The binder covered a mostly helical surface of a Spy/CpxP family protein refolding chaperone from an unclassified Methyloversatilis. That surface included a long stretch near the target's C-terminus, where leucines and alanines were interspersed with arginines, and a patch formed by earlier parts of the chain around a tryptophan. The binder was a 94-residue helical minibinder that met the target mainly through its third and fourth helices.

Target sequence: MIRRLVPWLTSALLLLSPALAETRSSDLPGPVQAALLDLQKALQLTPQQQVQFTRALAVTREVMPQMRANHQALLEATKAELDKEVPDLATLAAQRDDNVLADLALRQRARAEWLALYALLTPEQVAVLRDELKRRAEQMDALRAILPRAAASLI

Starting design: SLTTMQQVIESAIKKAKKKGDKEAAAALKELRKEYKEEVGDGDNAEVLLDAFQRVLKKQRKKGKEKVVASVVKNFVAGIAENLEDGDQTLFAFL

Backbone model:
Amino acid sequence: MIRRLVPWLTSALLLLSPALAETRSSDLPGPVQAALLDLQKALQLTPQQQVQFTRALAVTREVMPQMRANHQALLEATKAELDKEVPDLATLAAQRDDNVLADLALRQRARAEWLALYALLTPEQVAVLRDELKRRAEQMDALRAILPRAAASLI
Amino acid sequence: SLTTMQQVIESAIKKAKKKGDKEAAAALKELRKEYKEEVGDGDNAEVLLDAFQRVLKKQRKKGKEKVVASVVKNFVAGIAENLEDGDQTLFAFL
């Protein structure tokens, strides 16, 4: 009995190391991952909260590549249909609707984990999160304000 | 960690480098330097836009209109990418 477990544990350990490195390298855009890690730092999570943060991040890393693949597949299908002399717009509309529903389901999976983390936060940590989300929303609005002015520099 | 405006600049530099556009990448690195000199690690979109326009003016004075076009394209693409990434980050909670 003991002899059968030792070889299995050795093989499992060797297989896990390369898989972990591959998973970390490609699943989130760098700025998205950096923003979530900045949030982790700002919240000063307890060990129990850190477990939930790690779980939420893992689910987010799983769903983001699927969302990108779904978007890419829709873009390819749209281009192919629009290359026809008489495109079938009803089919394109249905494909777009299916993509919206698939994206919503994926976002809901990740959001459920982040809301589970939120439920574990102290009132002081909630205030930190609120202020960080406000700051990011303001940054996004500021980028939206300068974008057309930057583009106008070509004219 | 980088602020939002710093990430926009780094995205623009990366895009210029990926295209092999060394002059546009150099101009965007000048933008990074001017922005940092003005606000340090601050996060101010109007200061970034002003610094961007000064860098373009310098390239125009040198007659480098192709470099200007490439800098604008890469800077705009950097803004657009960071708007999409920012929306994805906010939607993790909303």

All structures were computed, and every effect on binding was a prediction drawn from the modelled interface, with nothing measured. Each variant was built on the running best and compared with it.

## Variant 1: position 72

Val72→Thr was annotated as affinity-neutral in the prediction. In the binder's fourth helix, Val72 had rested against target Leu154. Threonine kept that contact and also reached Ser153, while binder Phe52 and Lys73 picked up contacts with Ser153 and Leu154, respectively. Threonine has nearly the shape of valine, which probably explained why its hydroxyl was tolerated at this end of the site. The starting design remained the running best.

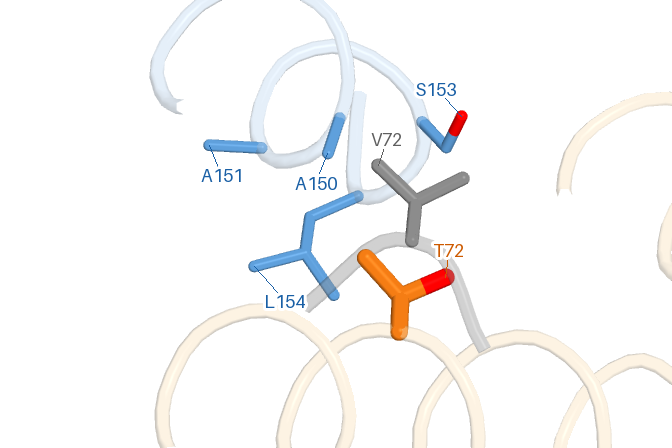
Val72→Thr is shown near Ala150, Ala151, Ser153 and Leu154, with the old side chain in gray, the new one in orange and target residues in blue. Throughout, dashed lines are the polar contacts of just the one model drawn; the text goes by what most predictions agree on, which may be fewer bonds.

## Variant 2: positions 46 and 69

What Glu46→Tyr/Ala69→Val produced was essentially unaltered predicted binding. Glu46, in the binder's third helix, gave up its salt bridge with target Arg149, and the tyrosine lay against Ile146 instead. In the fourth helix, valine settled onto target Leu154, which Ala69 had only grazed. Binder Asp85 lost touch with target Pro31. New nonpolar contact may have offset the lost charge pair, or neither may have mattered much. The pair was not kept.

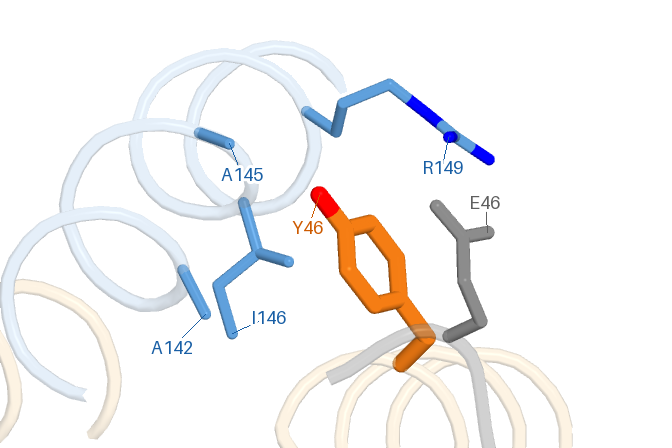
Glu46→Tyr is shown with target Ala142, Ala145, Ile146 and Arg149.

## Variant 3: position 49

Leu49→Phe, placed in the running best, left modelled binding about where it was. From the binder's third helix, both side chains lay across target Ile146, Arg149 and Ala150. Nearby, binder Phe52 gained contact with target Ser153 and binder Gln53 hydrogen-bonded to it, without evident benefit. The site seemed to have room for a ring, although leucine already covered the same residues. Leu49 stayed.

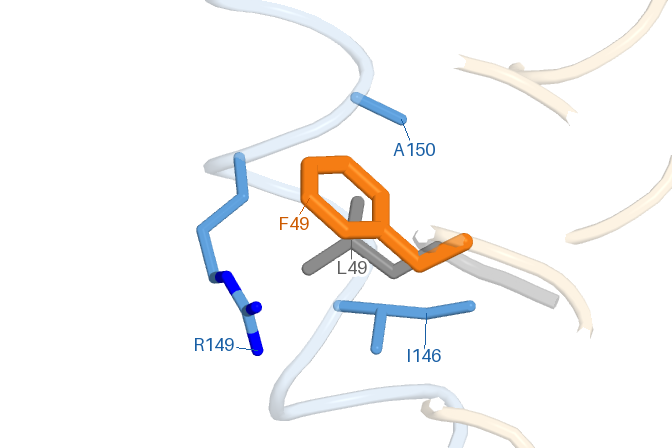
Leu49→Phe is shown with target Ile146, Arg149 and Ala150.

## Variant 4: positions 83 and 92

The computed annotation for Leu83→Ile/Ala92→Leu was affinity-enhancing. Both positions lay in the binder's fourth helix. Ala92 had reached only target Trp114, whereas leucine extended to Leu36, Thr60 and Met64 as well. Ile83 kept the old contacts with target Leu143 and Arg144 but let go of Met140, and binder Gln88 no longer touched Met64.

The likeliest reading was that leucine filled a largely hydrophobic pocket that alanine had left partly empty, though the pairing prevented assigning the gain to either mutation. This variant became the running best.

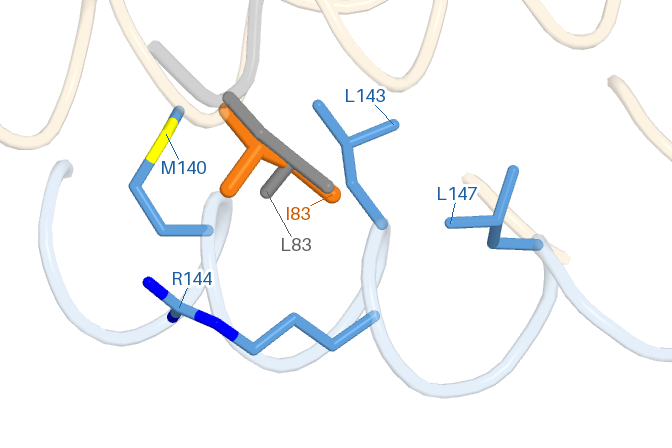
Leu83→Ile is shown with target Met140, Leu143, Arg144 and Leu147.

## Variant 5: positions 1 and 93

Ser1→Ala/Phe93→Ile yielded weaker predicted binding. At the binder's N-terminus, alanine lacked the hydroxyl of Ser1, and the hydrogen bond to target Asp38 disappeared. Near the other terminus, Phe93 had nestled among target Leu39, Trp114, Leu129 and Leu133, but isoleucine reached only Trp114 and Leu133.

The neighbors shifted too: binder Leu92 came away from Leu36 and Trp114, and Thr89 from Arg136, although Gln88 regained Met64. A shorter, branched side chain may have filled the pocket too poorly to hold this end of the helix in place, and the missing hydrogen bond could also have contributed. Neither mutation was retained.

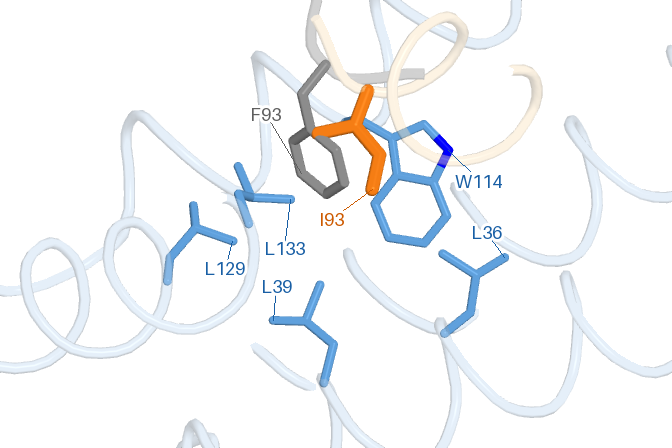
Phe93→Ile is shown with target Leu36, Leu39, Trp114, Leu129 and Leu133.

## Variant 6: positions 52 and 92

Introducing Phe52→Trp/Leu92→Trp shifted predicted binding unfavorably. In the binder's third helix, Trp52 traded packing against target Ala150 for a hydrogen bond to Ser153. Trp92 still met target Thr60, Met64 and Trp114 but missed Leu36, and binder Asp85 slipped off Pro31. The broad, rigid indole may have fitted that pocket less well than leucine despite its greater size, or the exchange at position 52 may have been costly. The running best was unchanged.

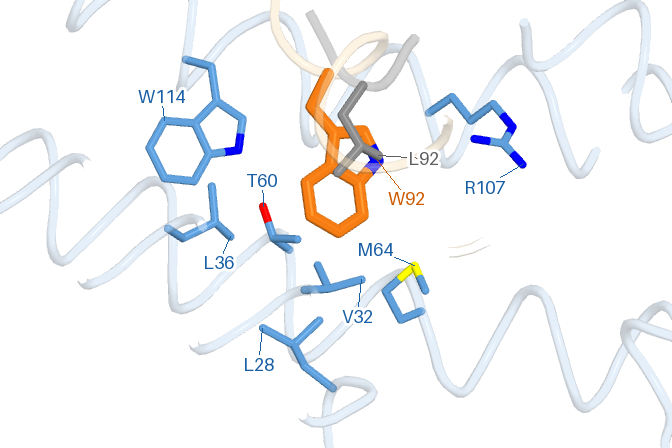
Leu92→Trp is shown with target Leu28, Val32, Leu36, Thr60, Met64, Arg107 and Trp114.

## Variant 7: position 91

Phe91→Asn was classed as affinity-enhancing in the model. Phe91, in the binder's fourth helix, had made no consistent contact with the target, and asparagine merely brushed target Arg107 and Arg111. The contacts therefore did little to explain the gain. Possibly a small polar side chain suited the neighborhood of these arginines better than an unengaged hydrophobic ring. Asn91 was carried forward alongside Ile83 and Leu92.

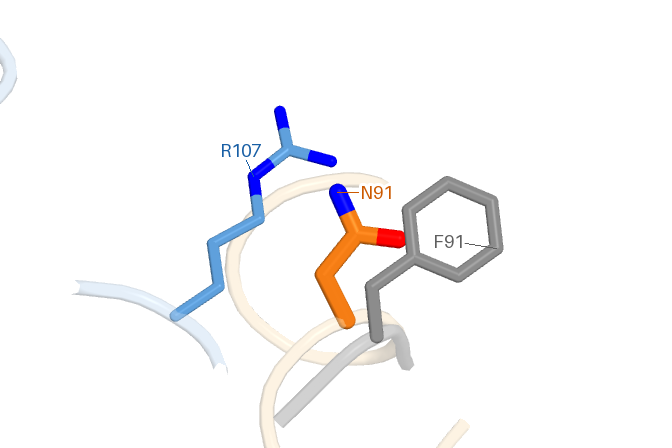
Phe91→Asn is shown with target Arg107.

## Variant 8: positions 52 and 90

With Phe52→Met/Leu90→Phe, the outcome was much weaker predicted binding. Binder Phe52 had touched target Ala150 and Ser153 in the running best, and methionine retained only Ala150. In the fourth helix, Phe90 met the same target residues as Leu90, namely Leu133, Arg136 and Ala137, while binder Thr89 lost Arg136. These modest changes did not account for so large a drop. One possibility was that the ring at position 90 crowded a site better matched to leucine. The pair was discarded.

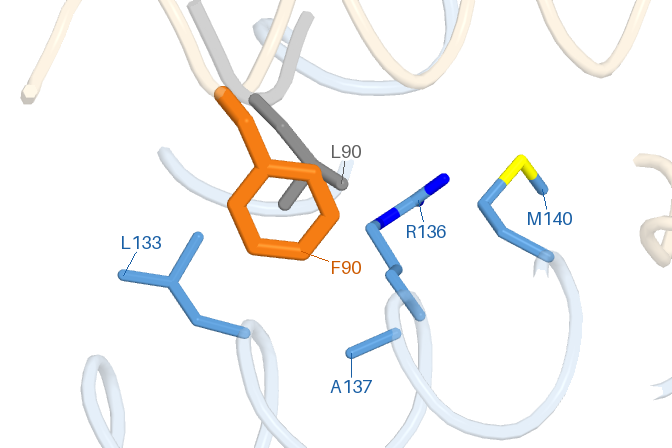
Leu90→Phe is shown with target Leu133, Arg136, Ala137 and Met140.

## Variant 9: positions 69 and 92

Ala69→Ser/Leu92→Ser moved modelled binding sharply in the unfavorable direction. Binder position 69 only skimmed target Leu154, before and after. Ser92, however, kept just Trp114, abandoning target Leu36, Thr60 and Met64, and binder Asp43 stopped packing against Gln139. Leaving a small polar group in a vacated hydrophobic pocket was the more plausible cause, consistent with the earlier variants in which alanine and tryptophan had also reached less of it. Ala69 and Leu92 remained.

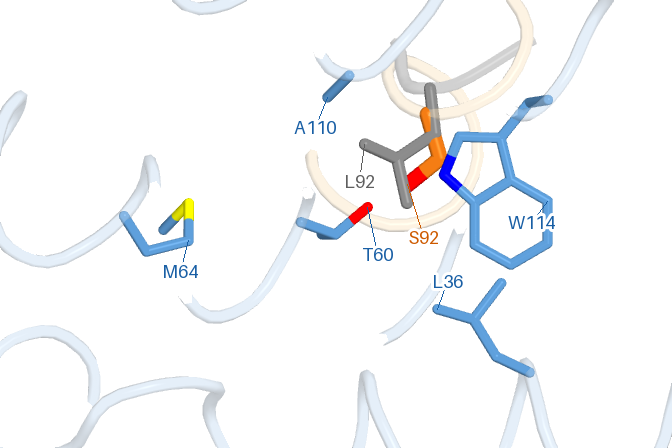
Leu92→Ser is shown with target Leu36, Thr60, Met64, Ala110 and Trp114.

## Variant 10: positions 56 and 90

The prediction for Leu56→Met/Leu90→Ala was affinity-reducing. Leu56, in the binder's third helix, had been only marginally in touch with target Ser153, and methionine made no lasting contact. Ala90 fell short of target Leu133, Arg136 and Ala137 altogether, and the backbone hydrogen bond between binder Asp43 and target Gln139 was lost. Together with the phenylalanine variant, this suggested that position 90 needed a medium-sized hydrophobic side chain, although neither substitution was tested alone. The running best stood.

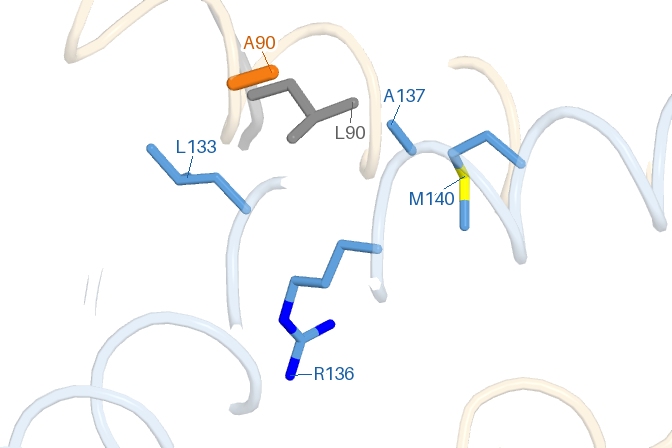
Leu90→Ala is shown with target Leu133, Arg136, Ala137 and Met140.

## Variant 11: position 49

Leu49→Phe, now in a binder carrying Ile83, Asn91 and Leu92, gave practically unaltered predicted binding. The ring again covered target Ile146, Arg149 and Ala150, just as leucine did, and this time no contacts changed elsewhere. Agreement across the two backgrounds supported the view that either hydrophobic side chain served here. The mutation was not adopted.

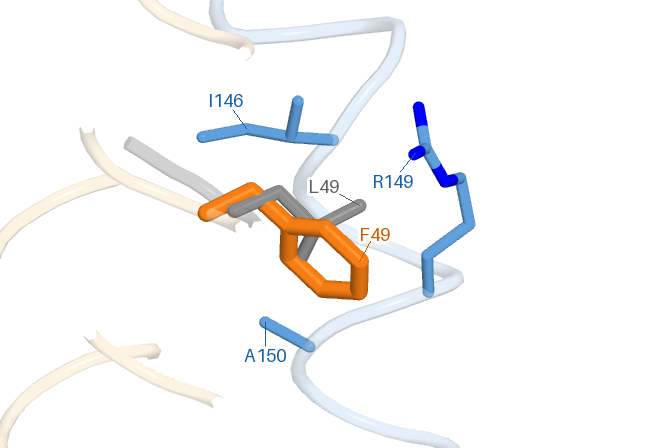
Leu49→Phe is shown in this later background with target Ile146, Arg149 and Ala150.

## Variant 12: position 79

Placing Ile79→Thr in the running best left computed binding roughly as it had been. From the binder's fourth helix, Ile79 had contacted target Leu143, Ile146 and Leu147. Threonine kept both leucines and lost Ile146, and binder Asp43 ceased to pack against Gln139. Because binder Ala45 and Leu49 still covered Ile146, the smaller branched residue may have been sufficient. Ile79 was retained.

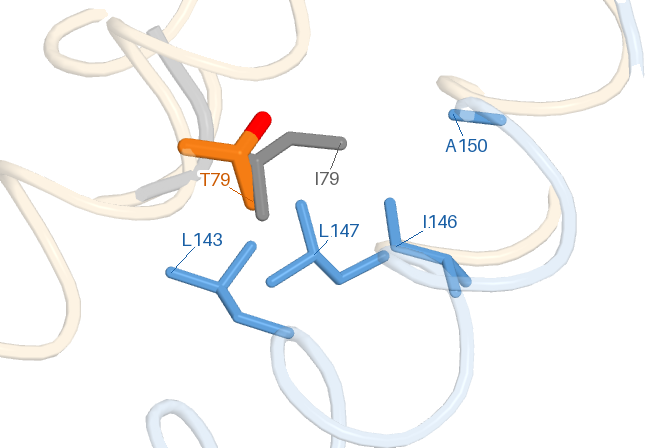
Ile79→Thr is shown with target Leu143, Ile146, Leu147 and Ala150.

## Variant 13: positions 75 and 94

Phe75→Trp/Leu94→Lys carried a predicted annotation of affinity-reducing. Trp75, in the binder's fourth helix, lay on target Ala150 as phenylalanine had. The C-terminal Lys94 preserved the backbone hydrogen bond to target Arg111. Farther away, binder Asp43 lost both its hydrogen bond and its packing with Gln139. Contacts at the mutated positions offered no explanation, though extra bulk over Ala150 or a positive charge near Arg111 might have been unwelcome. Both mutations were dropped.

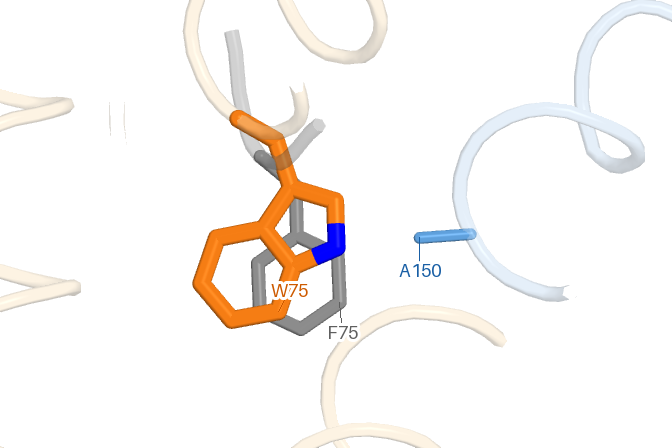
Phe75→Trp is shown with target Ala150.

## Variant 14: positions 82 and 85

What Asn82→Ile/Asp85→Tyr produced was tighter predicted binding. In the binder's fourth helix, Asn82 had made only glancing contact with target Met140 and Leu143, whereas isoleucine packed against Leu143. Asp85 had touched only target Pro31 in the running best, and tyrosine spread across Pro29, Pro31 and Val32. Binder Asp43 lost its packing against Gln139 but kept the hydrogen bond.

Both mutations replaced a short polar group facing nonpolar surface, and aromatic rings stack well on prolines, so either or both could have helped. This variant became the running best.

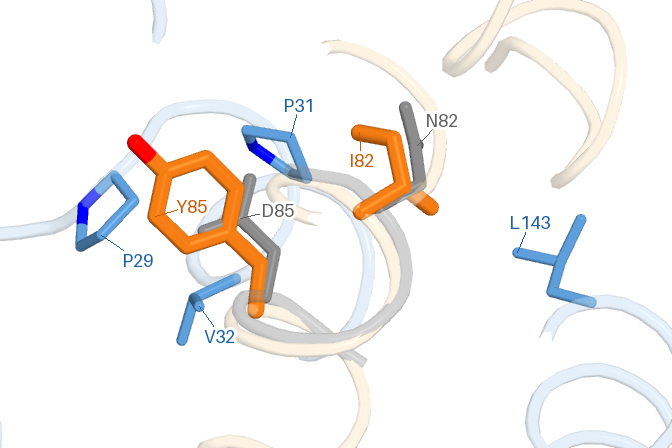
Asp85→Tyr and Asn82→Ile are shown with target Pro29, Pro31, Val32 and Leu143.

## Variant 15: positions 8 and 75

Val8→Tyr/Phe75→Lys shifted expected binding very unfavorably. Val8, in the binder's first helix, had packed against target Leu143. Tyrosine found no stable contact, and binder Thr4 also left Leu143, although Ala45 gained it. Lys75 still lay on target Ala150 and added hydrogen bonds to its backbone and to Ser153. Binder Phe52 lost Ala150, and Arg60 moved its hydrogen bonding from the backbone of target Ser153 to that of Leu154 and Ile155.

The new polar contacts apparently could not make up for disturbed packing around Leu143 and Ala150. The running best was kept.

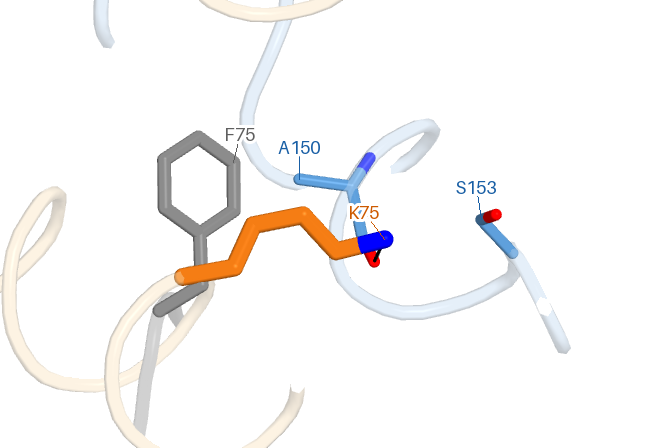
Phe75→Lys is shown with target Ala150 and Ser153.

## The overall best

Variant 14 was the overall best, carrying Asn82→Ile/Leu83→Ile/Asp85→Tyr/Phe91→Asn/Ala92→Leu, all in the fourth helix. It was predicted to bind far better than the starting design, and its interface was modelled with confidence.

Final design: SLTTMQQVIESAIKKAKKKGDKEAAAALKELRKEYKEEVGDGDNAEVLLDAFQRVLKKQRKKGKEKVVASVVKNFVAGIAEIIEYGDQTLNLFL

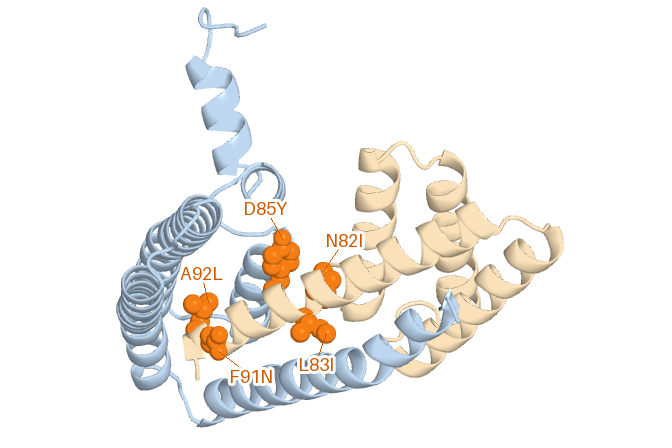
The whole final complex is shown with the target in pale blue, the binder in pale orange and the side chains that differ from the start as orange spheres.

## What the target wanted

The predictions favored well-fitted hydrophobic side chains toward the end of the binder's fourth helix: leucine at 90 against target Leu133, Arg136 and Ala137, leucine at 92 between Leu36, Met64 and Trp114, and phenylalanine at 93 among Leu39, Trp114, Leu129 and Leu133. They also favored tyrosine at 85 over the target's prolines, together with isoleucine at 82 against Leu143. Only the preference for asparagine over phenylalanine at 91 came from a mutation tested alone.

Along the target's C-terminal helix, the best model kept binder Val8 and Ile83 on Leu143, and Phe52 and Phe75 on Ala150. Binder Asp43, Glu46 and Asp87 formed salt bridges with target Arg135, Arg149 and Arg144, respectively, though the Glu46 bridge could be traded away. Phenylalanine at 49 and threonine at 72 or 79 were tolerated without predicted gain.

Within the limits of paired mutations, the predictions argued against making positions 90 and 92 either much smaller or aromatic, shortening Phe93, enlarging Val8, replacing Phe52 or Phe75, and giving up nonpolar packing for extra hydrogen bonds.